# Fitting a nanobody to a helix and loop of an SRPBCC protein

A tyrosine sits among charged residues on a helix of the target, an SRPBCC family protein from a Solirubrobacterales bacterium. This helix and nearby proline- and glycine-containing loops form the binding site. Every structure and outcome here is computed, and none comes from a measurement.

Target sequence, possibly one domain of the protein: MARNDAFIAVPPDRVYELLCDPDSYGHWVVGSRSIRDADPGFPAVGTRFHHTVGVGPVATRDHTRVLAATPGRELVLRARALPFGVAKVTLRLQPEGSGTRMTMVEDPASAVVKVLIGPFGHLAIRLRNVESLRRLKRLAES

Starting nanobody: DVQLQESGGGLVQAGGSLRLSCAASGSISSIFMMGWWRQAPGKEREFVARIVGGKFTKLADSVKGRFTISIDSAENTLALQMNRLKPEDTAVYYCFATKSNPYWGQGTQVTVSS

This is the structural model for those sequences.
Amino acid sequence: MARNDAFIAVPPDRVYELLCDPDSYGHWVVGSRSIRDADPGFPAVGTRFHHTVGVGPVATRDHTRVLAATPGRELVLRARALPFGVAKVTLRLQPEGSGTRMTMVEDPASAVVKVLIGPFGHLAIRLRNVESLRRLKRLAES
Amino acid sequence: DVQLQESGGGLVQAGGSLRLSCAASGSISSIFMMGWWRQAPGKEREFVARIVGGKFTKLADSVKGRFTISIDSAENTLALQMNRLKPEDTAVYYCFATKSNPYWGQGTQVTVSS
Repeated sequence: MARNDAFIAVPPDRVYELLCDPDSYGHWVVGSRSIRDADPGFPAVGTRFHHTVGVGPVATRDHTRVLAATPGRELVLRARALPFGVAKVTLRLQPEGSGTRMTMVEDPASAVVKVLIGPFGHLAIRLRNVESLRRLKRLAES
Repeated sequence: DVQLQESGGGLVQAGGSLRLSCAASGSISSIFMMGWWRQAPGKEREFVARIVGGKFTKLADSVKGRFTISIDSAENTLALQMNRLKPEDTAVYYCFATKSNPYWGQGTQVTVSS
């Protein structure tokens, strides 16, 4: 699994509000090209948002589903973009001063993907998620 | 479980206003996220507005500048003030609340005549 964290200079409820907006994922998640729609009631458990994810000329249409939600504190997602992969993504928010310590944990769920990407896969995911968290920080703080 | 009950729907002429209310069975301040979705005949439910932590609001682009979402703590209700209504706003409006699970009201009909 890959673990990243960042300090965001706004309260946890503000960060969580962005996570409640399905469209925000198209702006902060590296590789997300668009958010096409979302199930009513997102991010309630079981709801999805539908995304287009791509690298260069290759793209896929798939979805991310909520596995668990603790409002203002934690959101657990299953991100799917076959054939690229499936991962469990845990987003945790902890108060820190007047801001938020956000932790992002990504654990690839596919055994085939784990074999194909090998020991370098976790580093690649961590590097991508550094940039994703930088984008989210900019979005939340603007 | 949270029980939600909408009220305030009805028939109004284009350009008019309506105020929808949604009563909750428990303290509305304990509900982290609430909002409104609507469904026109033959269409999918679409997002209208949400309020998170009683403070942070988002409105759909199609209603921005015309609708306002708010919480009335004294009445223990979620409100949607709808101004400058258009025939395109005709739909059943649903209140929703989210803790870890979604909770939906029964819906209230809004009809905007031209």

Numbering runs sequentially along each chain, not by an antibody scheme. Initially, the binder's CDR1 and CDR2 face the helical region around target Y16, while CDR3 and the framework meet the target loop from P40 to V45. Each trial mutates the reference, meaning the best design so far, and is compared with it.

## Trial 1: P102->V

Binder P102, in CDR3, rests against target A44. Relative to the reference, P102->V weakens the predicted association. The variant has no reliable pose, so contacts cannot explain the loss, and the starting design stays.

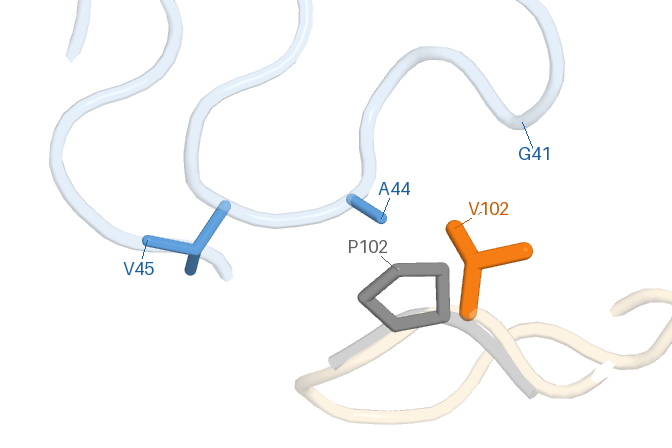
P102->V near target G41, A44 and V45, with the old side chain gray, the new one orange and target residues blue. Only one of the repeated predictions is pictured each time, with dashes for its possible hydrogen bonds; a bond that most other predictions lack is treated as absent in the text.

## Trial 2: G53->F

Binder G53, in CDR2, only grazes target D13. The G53->F variant is predicted to engage the target more strongly, and becomes the reference.

The new ring lies against target D13, Y16 and P71, probably filling space that glycine leaves empty. Tyrosine and proline both offer good surfaces for aromatic packing. Binder F32 also trades target D13 and G72 for C20 and P43, while binder M33 leaves C20 and R50 gains E17.

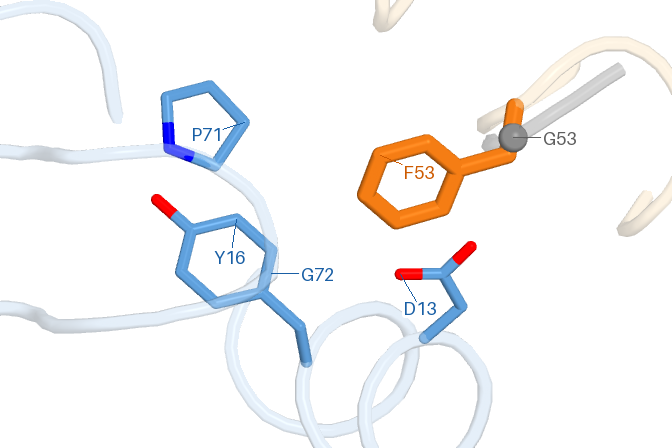
G53->F beside target D13, Y16, P71 and G72.

## Trial 3: S100->R

Binder S100, in CDR3, makes a backbone-to-backbone hydrogen bond with target V45. Predicted binding shows essentially no change with S100->R, so serine stays. Arginine keeps the same bond, which needs no side-chain atoms, and this likely explains the tolerance.

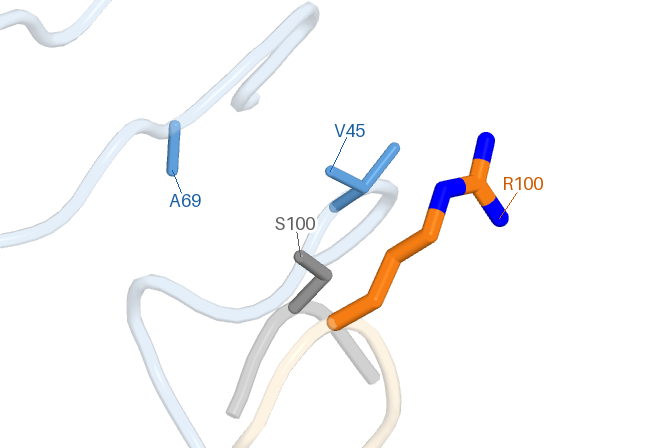
S100->R with target V45 and A69.

## Trial 4: F53->S + F56->I

In CDR2, binder F53 covers target D13, Y16 and P71, and F56 lies along target D13, R14 and E17. What F53->S + F56->I produces is much weaker predicted binding, and the pair is dropped.

Serine hydrogen-bonds to D13 but gives up Y16 and P71, while isoleucine keeps the partners of F56. Binder F32 and M33 shift back toward their starting contacts. The new bond apparently cannot repay the loss of both rings, though their shares cannot be separated.

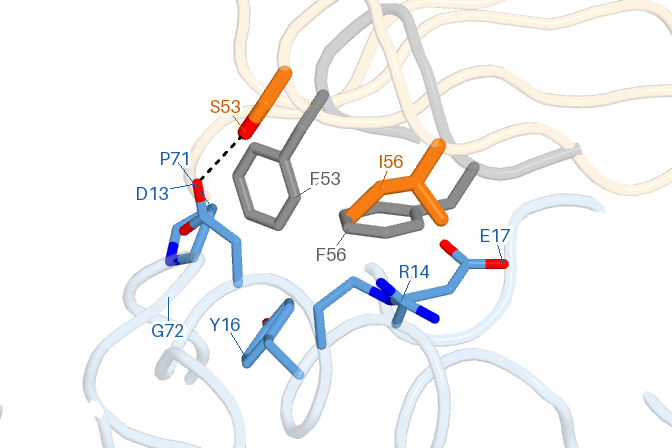
F53->S + F56->I among target D13, R14, Y16, E17, P71 and G72.

## Trial 5: F53->L

This mutation exchanges the binder ring touching target D13, Y16 and P71 for a branched aliphatic side chain. F53->L greatly weakens the modelled association and is discarded. No dependable pose emerges, but the result suggests that hydrophobicity is insufficient here without phenylalanine's broad, flat shape.

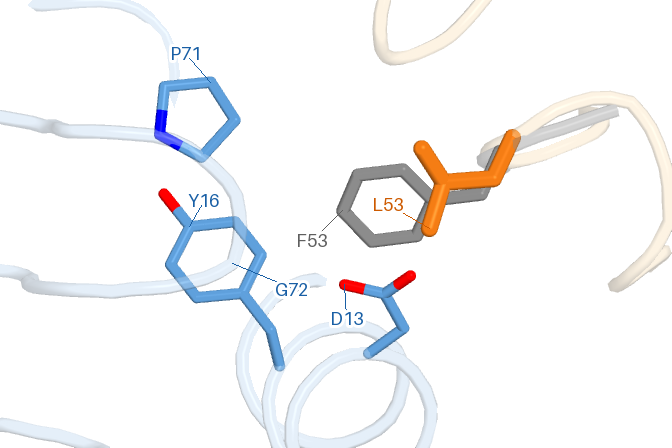
F53->L near target D13, Y16, P71 and G72.

## Trial 6: T98->S

Binder T98, in CDR3, leans on target A44. The T98->S variant is expected to bind about as strongly as the reference, which stays. Serine only brushes target G41 and A44, so threonine's extra methyl group seems to contribute little.

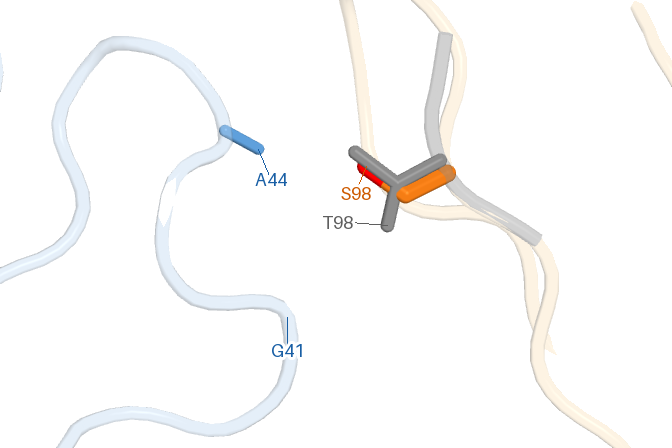
T98->S beside target G41 and A44.

## Trial 7: M33->L + K58->Y

Binder M33, in CDR1, lightly touches target G41, F42 and P43. Binder K58, in CDR2, rests on target D21 and forms salt bridges with D21 and D23. The predicted change for M33->L + K58->Y is a large decrease in binding, and neither is kept.

The variant's placement is uncertain. Removing a positive charge beside these aspartates is a plausible cost, but the leucine could also be responsible.

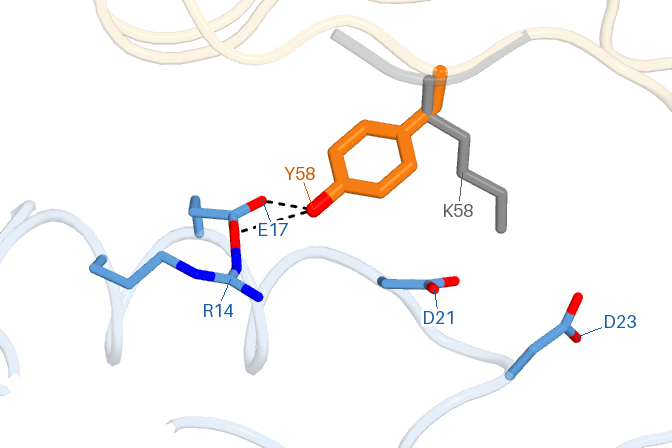
K58->Y with target R14, E17, D21 and D23.

## Trial 8: F53->H + P102->I

Binder F53 meets target D13, Y16 and P71, while binder P102 meets target A44. F53->H + P102->I yields far weaker computed binding and is set aside.

Again there is no trustworthy pose. Histidine is aromatic but smaller and more polar than phenylalanine, and may suit this patch poorly, although the isoleucine's effect is unknown.

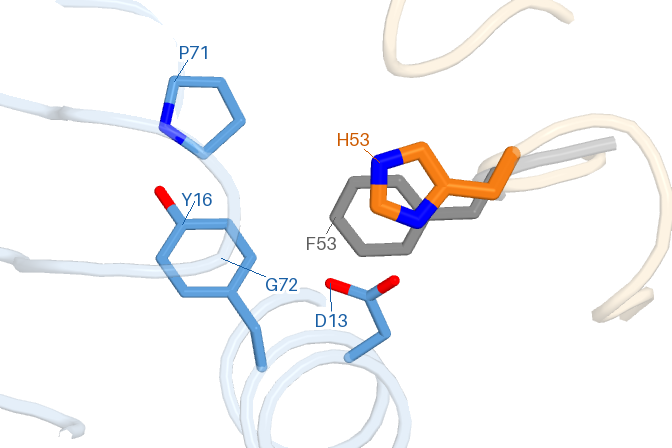
F53->H near target D13, Y16, P71 and G72.

## Trial 9: P102->V

Binder P102 still contacts target A44, but the reference now carries F53. Here P102->V strengthens the predicted association and is carried forward.

Valine sits against target G41 instead of A44, and binder M33 also settles onto G41. Glycine's exposed backbone lets a compact side chain approach closely. The same mutation lost in trial 1, so its value depends on context: perhaps F53 anchors the binder enough for CDR3 to adjust.

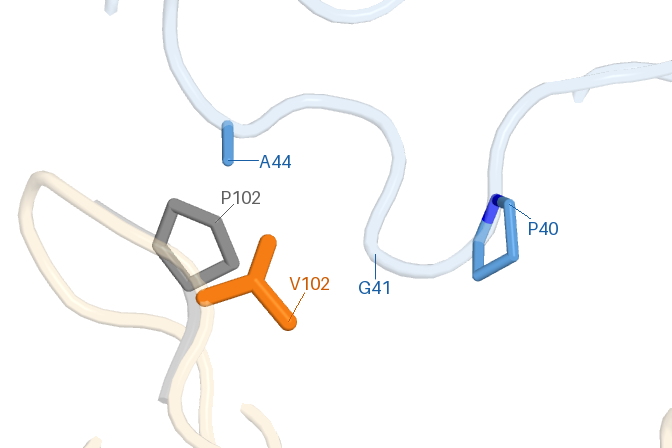
P102->V beside target P40, G41 and A44.

## Trial 10: F56->L

Binder F56 spans target D13, R14 and E17 on the helix. The F56->L variant is predicted to engage the target less strongly, so phenylalanine stays.

Leucine reaches the same residues, so contact partners alone do not explain the loss. A flat ring may better cover the carbon-rich stems of these charged side chains.

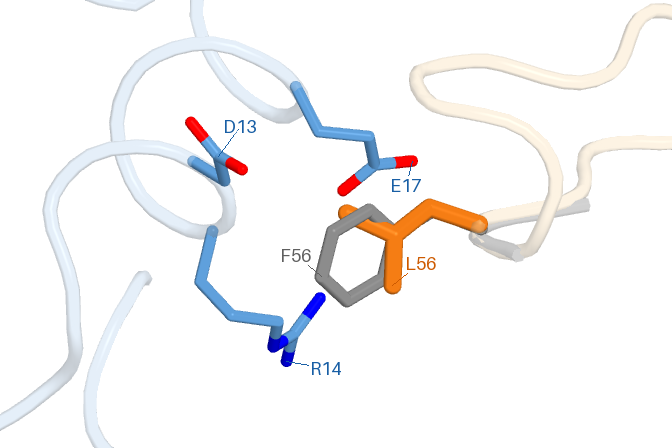
F56->L against target D13, R14 and E17.

## Trial 11: F56->I + T98->S

Binder F56 contacts target D13, R14 and E17, and binder T98 contacts target A44. Predicted binding falls sharply with F56->I + T98->S, and the reference stands.

Isoleucine retains those helix partners, and serine skims G41 and A44. Binder R50 moves from target E17 to D21, and binder R45 loses target P40. Since T98->S alone was neutral on an earlier reference, the missing ring is the likelier cause, though it is not isolated here.

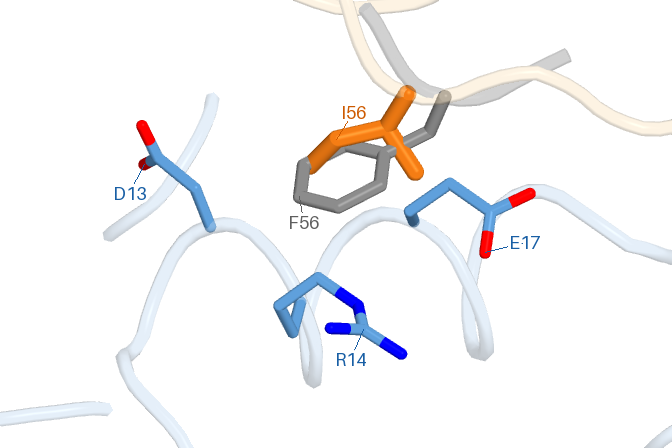
F56->I against target D13, R14 and E17.

## Trial 12: M33->F + V102->Y

Binder M33 and V102 both rest on target G41. What M33->F + V102->Y produces is much weaker modelled binding, so both are dropped.

F33 reaches target C20 and P43, and Y102 touches target G41, A44 and T47. Meanwhile, binder F32 loses C20 and binder R45 loses P40. The added bulk may disturb neighboring packing, but neither ring can be blamed individually.

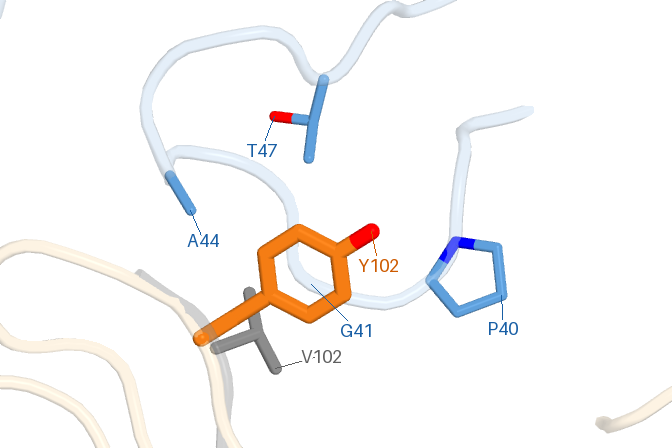
V102->Y with target P40, G41, A44 and T47.

## Trial 13: T57->I + K99->Q

Neither binder T57, in CDR2, nor K99, in CDR3, touches the target consistently. T57->I + K99->Q leaves the predicted association about the same and is not adopted. The replacements also make no lasting contact, which probably explains the indifference, although binder M33 loses target G41.

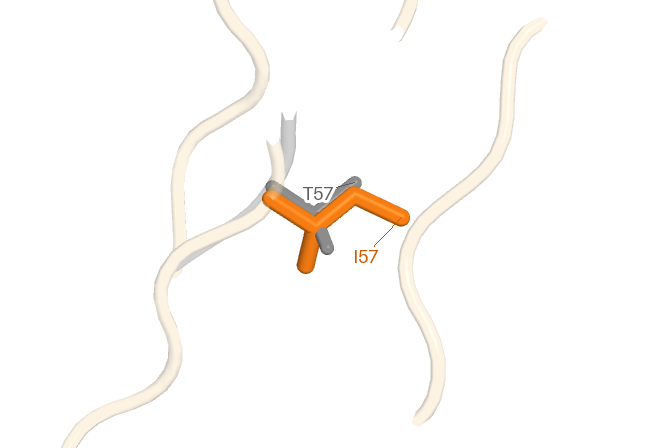
T57->I, with no target residue close enough to draw.

## Trial 14: K99->E

This mutation reverses the charge of binder K99, which has no stable target partner. The K99->E variant is expected to engage the target about as strongly as the reference, and lysine remains. Glutamate just grazes target A44, and binder M33 again loses G41. Charge seems to matter little at this peripheral position.

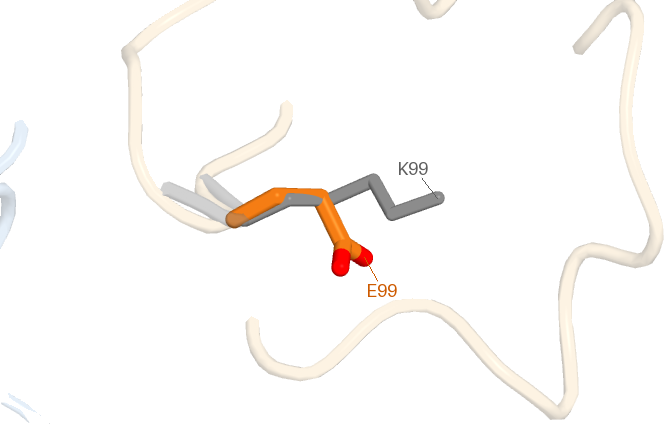
K99->E, with no target residue near enough to show.

## Trial 15: F32->L + S100->G

Binder F32, in CDR1, nestles among target Y16, C20, P43 and P71. In this reference, binder S100 only skirts target A44 and V45. The predicted change for F32->L + S100->G is an increase in binding, making this the new reference.

Leucine keeps all the ring's partners, and glycine restores the backbone hydrogen bond to V45. Leucine may fit this hydrophobic patch more comfortably, or glycine's flexibility may help align the backbones. The gain belongs to the pair.

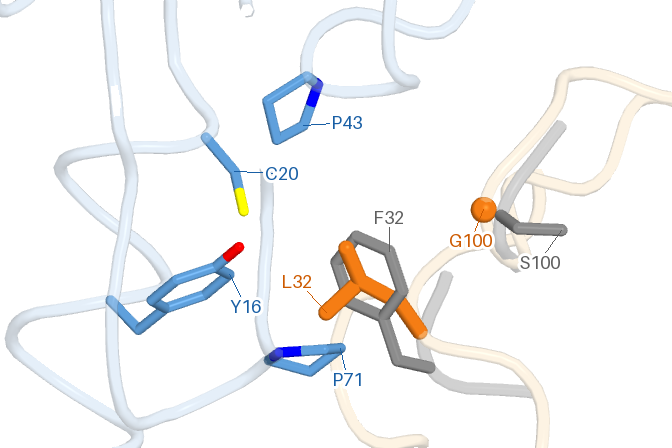
F32->L + S100->G, with target Y16, C20, P43 and P71.

## Trial 16: V52->G

Binder V52, in CDR2, sits against target E17 and C20. V52->G produces far weaker predicted binding and is discarded. No convincing pose is found. Removing the side chain may leave a gap against the helix or loosen the loop carrying binder F53 and F56.

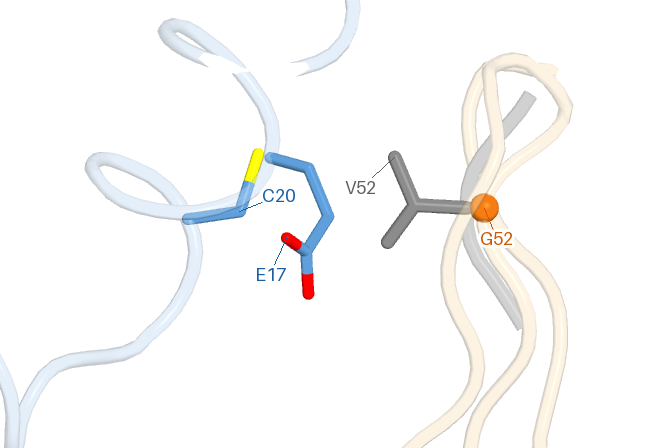
V52->G, overlaid on the earlier design's pose, near target E17 and C20.

## Trial 17: L32->I

Binder L32 contacts target Y16, C20, P43 and P71. Relative to the reference, L32->I greatly weakens the computed association, so leucine stays.

Isoleucine retains only P71. The hydrogen bonds from binder T98 and G100 to the backbone of target G41 and V45 also disappear. Leucine and phenylalanine both branch farther from the backbone than isoleucine, so its early branch probably limits its reach and unsettles the interface.

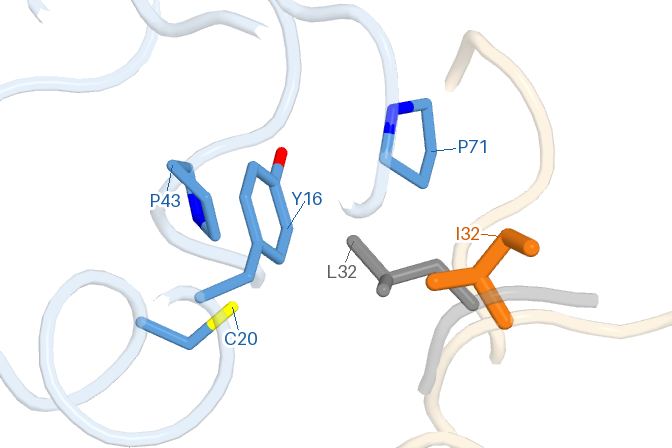
L32->I among target Y16, C20, P43 and P71.

## Trial 18: F56->R

Binder F56 lies over target D13, R14 and E17, a mostly acidic patch. The F56->R variant is predicted to engage the target much less strongly and is not kept.

Without a reliable pose, the reason is tentative. Arginine could pair with the acids, but it could also repel R14, and it gives up the phenyl ring's packing surface.

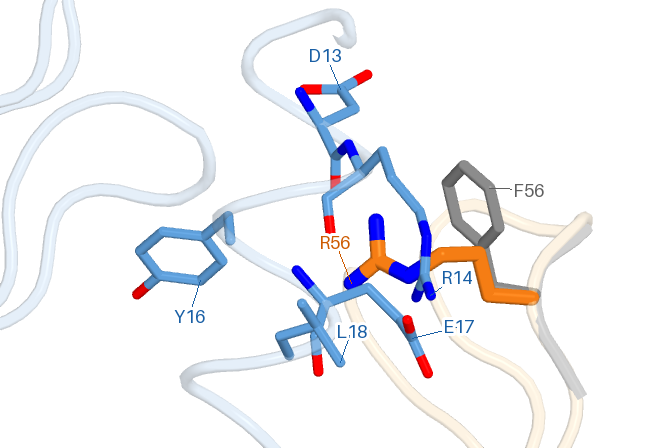
F56->R, overlaid on the earlier design's pose, near target D13, R14, Y16, E17 and L18.

## What the predictions favor

The best design comes from trial 15 and carries F32->L + G53->F + S100->G + P102->V. Its modelled interface is confident, and its predicted binding is far better than that of the start.

Final sequence: DVQLQESGGGLVQAGGSLRLSCAASGSISSILMMGWWRQAPGKEREFVARIVFGKFTKLADSVKGRFTISIDSAENTLALQMNRLKPEDTAVYYCFATKGNVYWGQGTQVTVSS

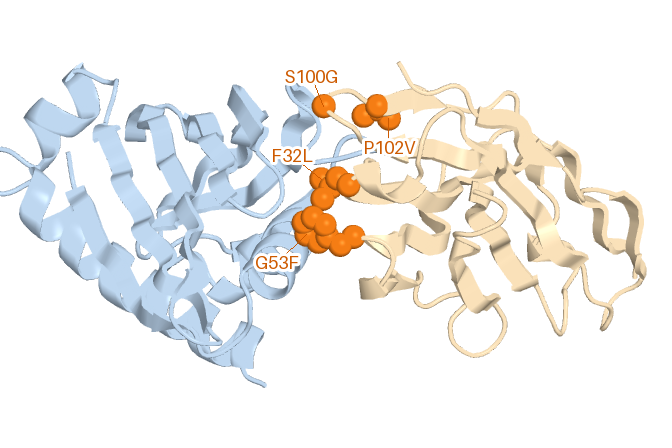
The final complex, with the target pale blue, the binder pale orange and side chains that differ from the start as orange spheres.

Along the target helix, the predictions favor phenylalanine at binder position 53, against D13, Y16 and P71, and at 56, over D13, R14 and E17. Binder L32 occupies the patch formed by target Y16, C20, P43 and P71, with binder V52 against E17 and C20. Binder R50 forms a salt bridge with target E17, and K58 with D21 and D23, though neither charge is tested alone.

At the target loop, the favored design uses close packing and backbone hydrogen bonds. Binder M33, F96 and V102 meet G41, the framework tryptophans W37 and W104 meet P40, and binder T98 and G100 bond to the backbone of G41 and V45. Binder positions 57 and 99 appear tolerant.

The predictions argue against replacing either CDR2 phenylalanine, putting isoleucine at 32 or glycine at 52, and adding rings at 33 and 102 together. They favor valine at 102 only once F53 is in place.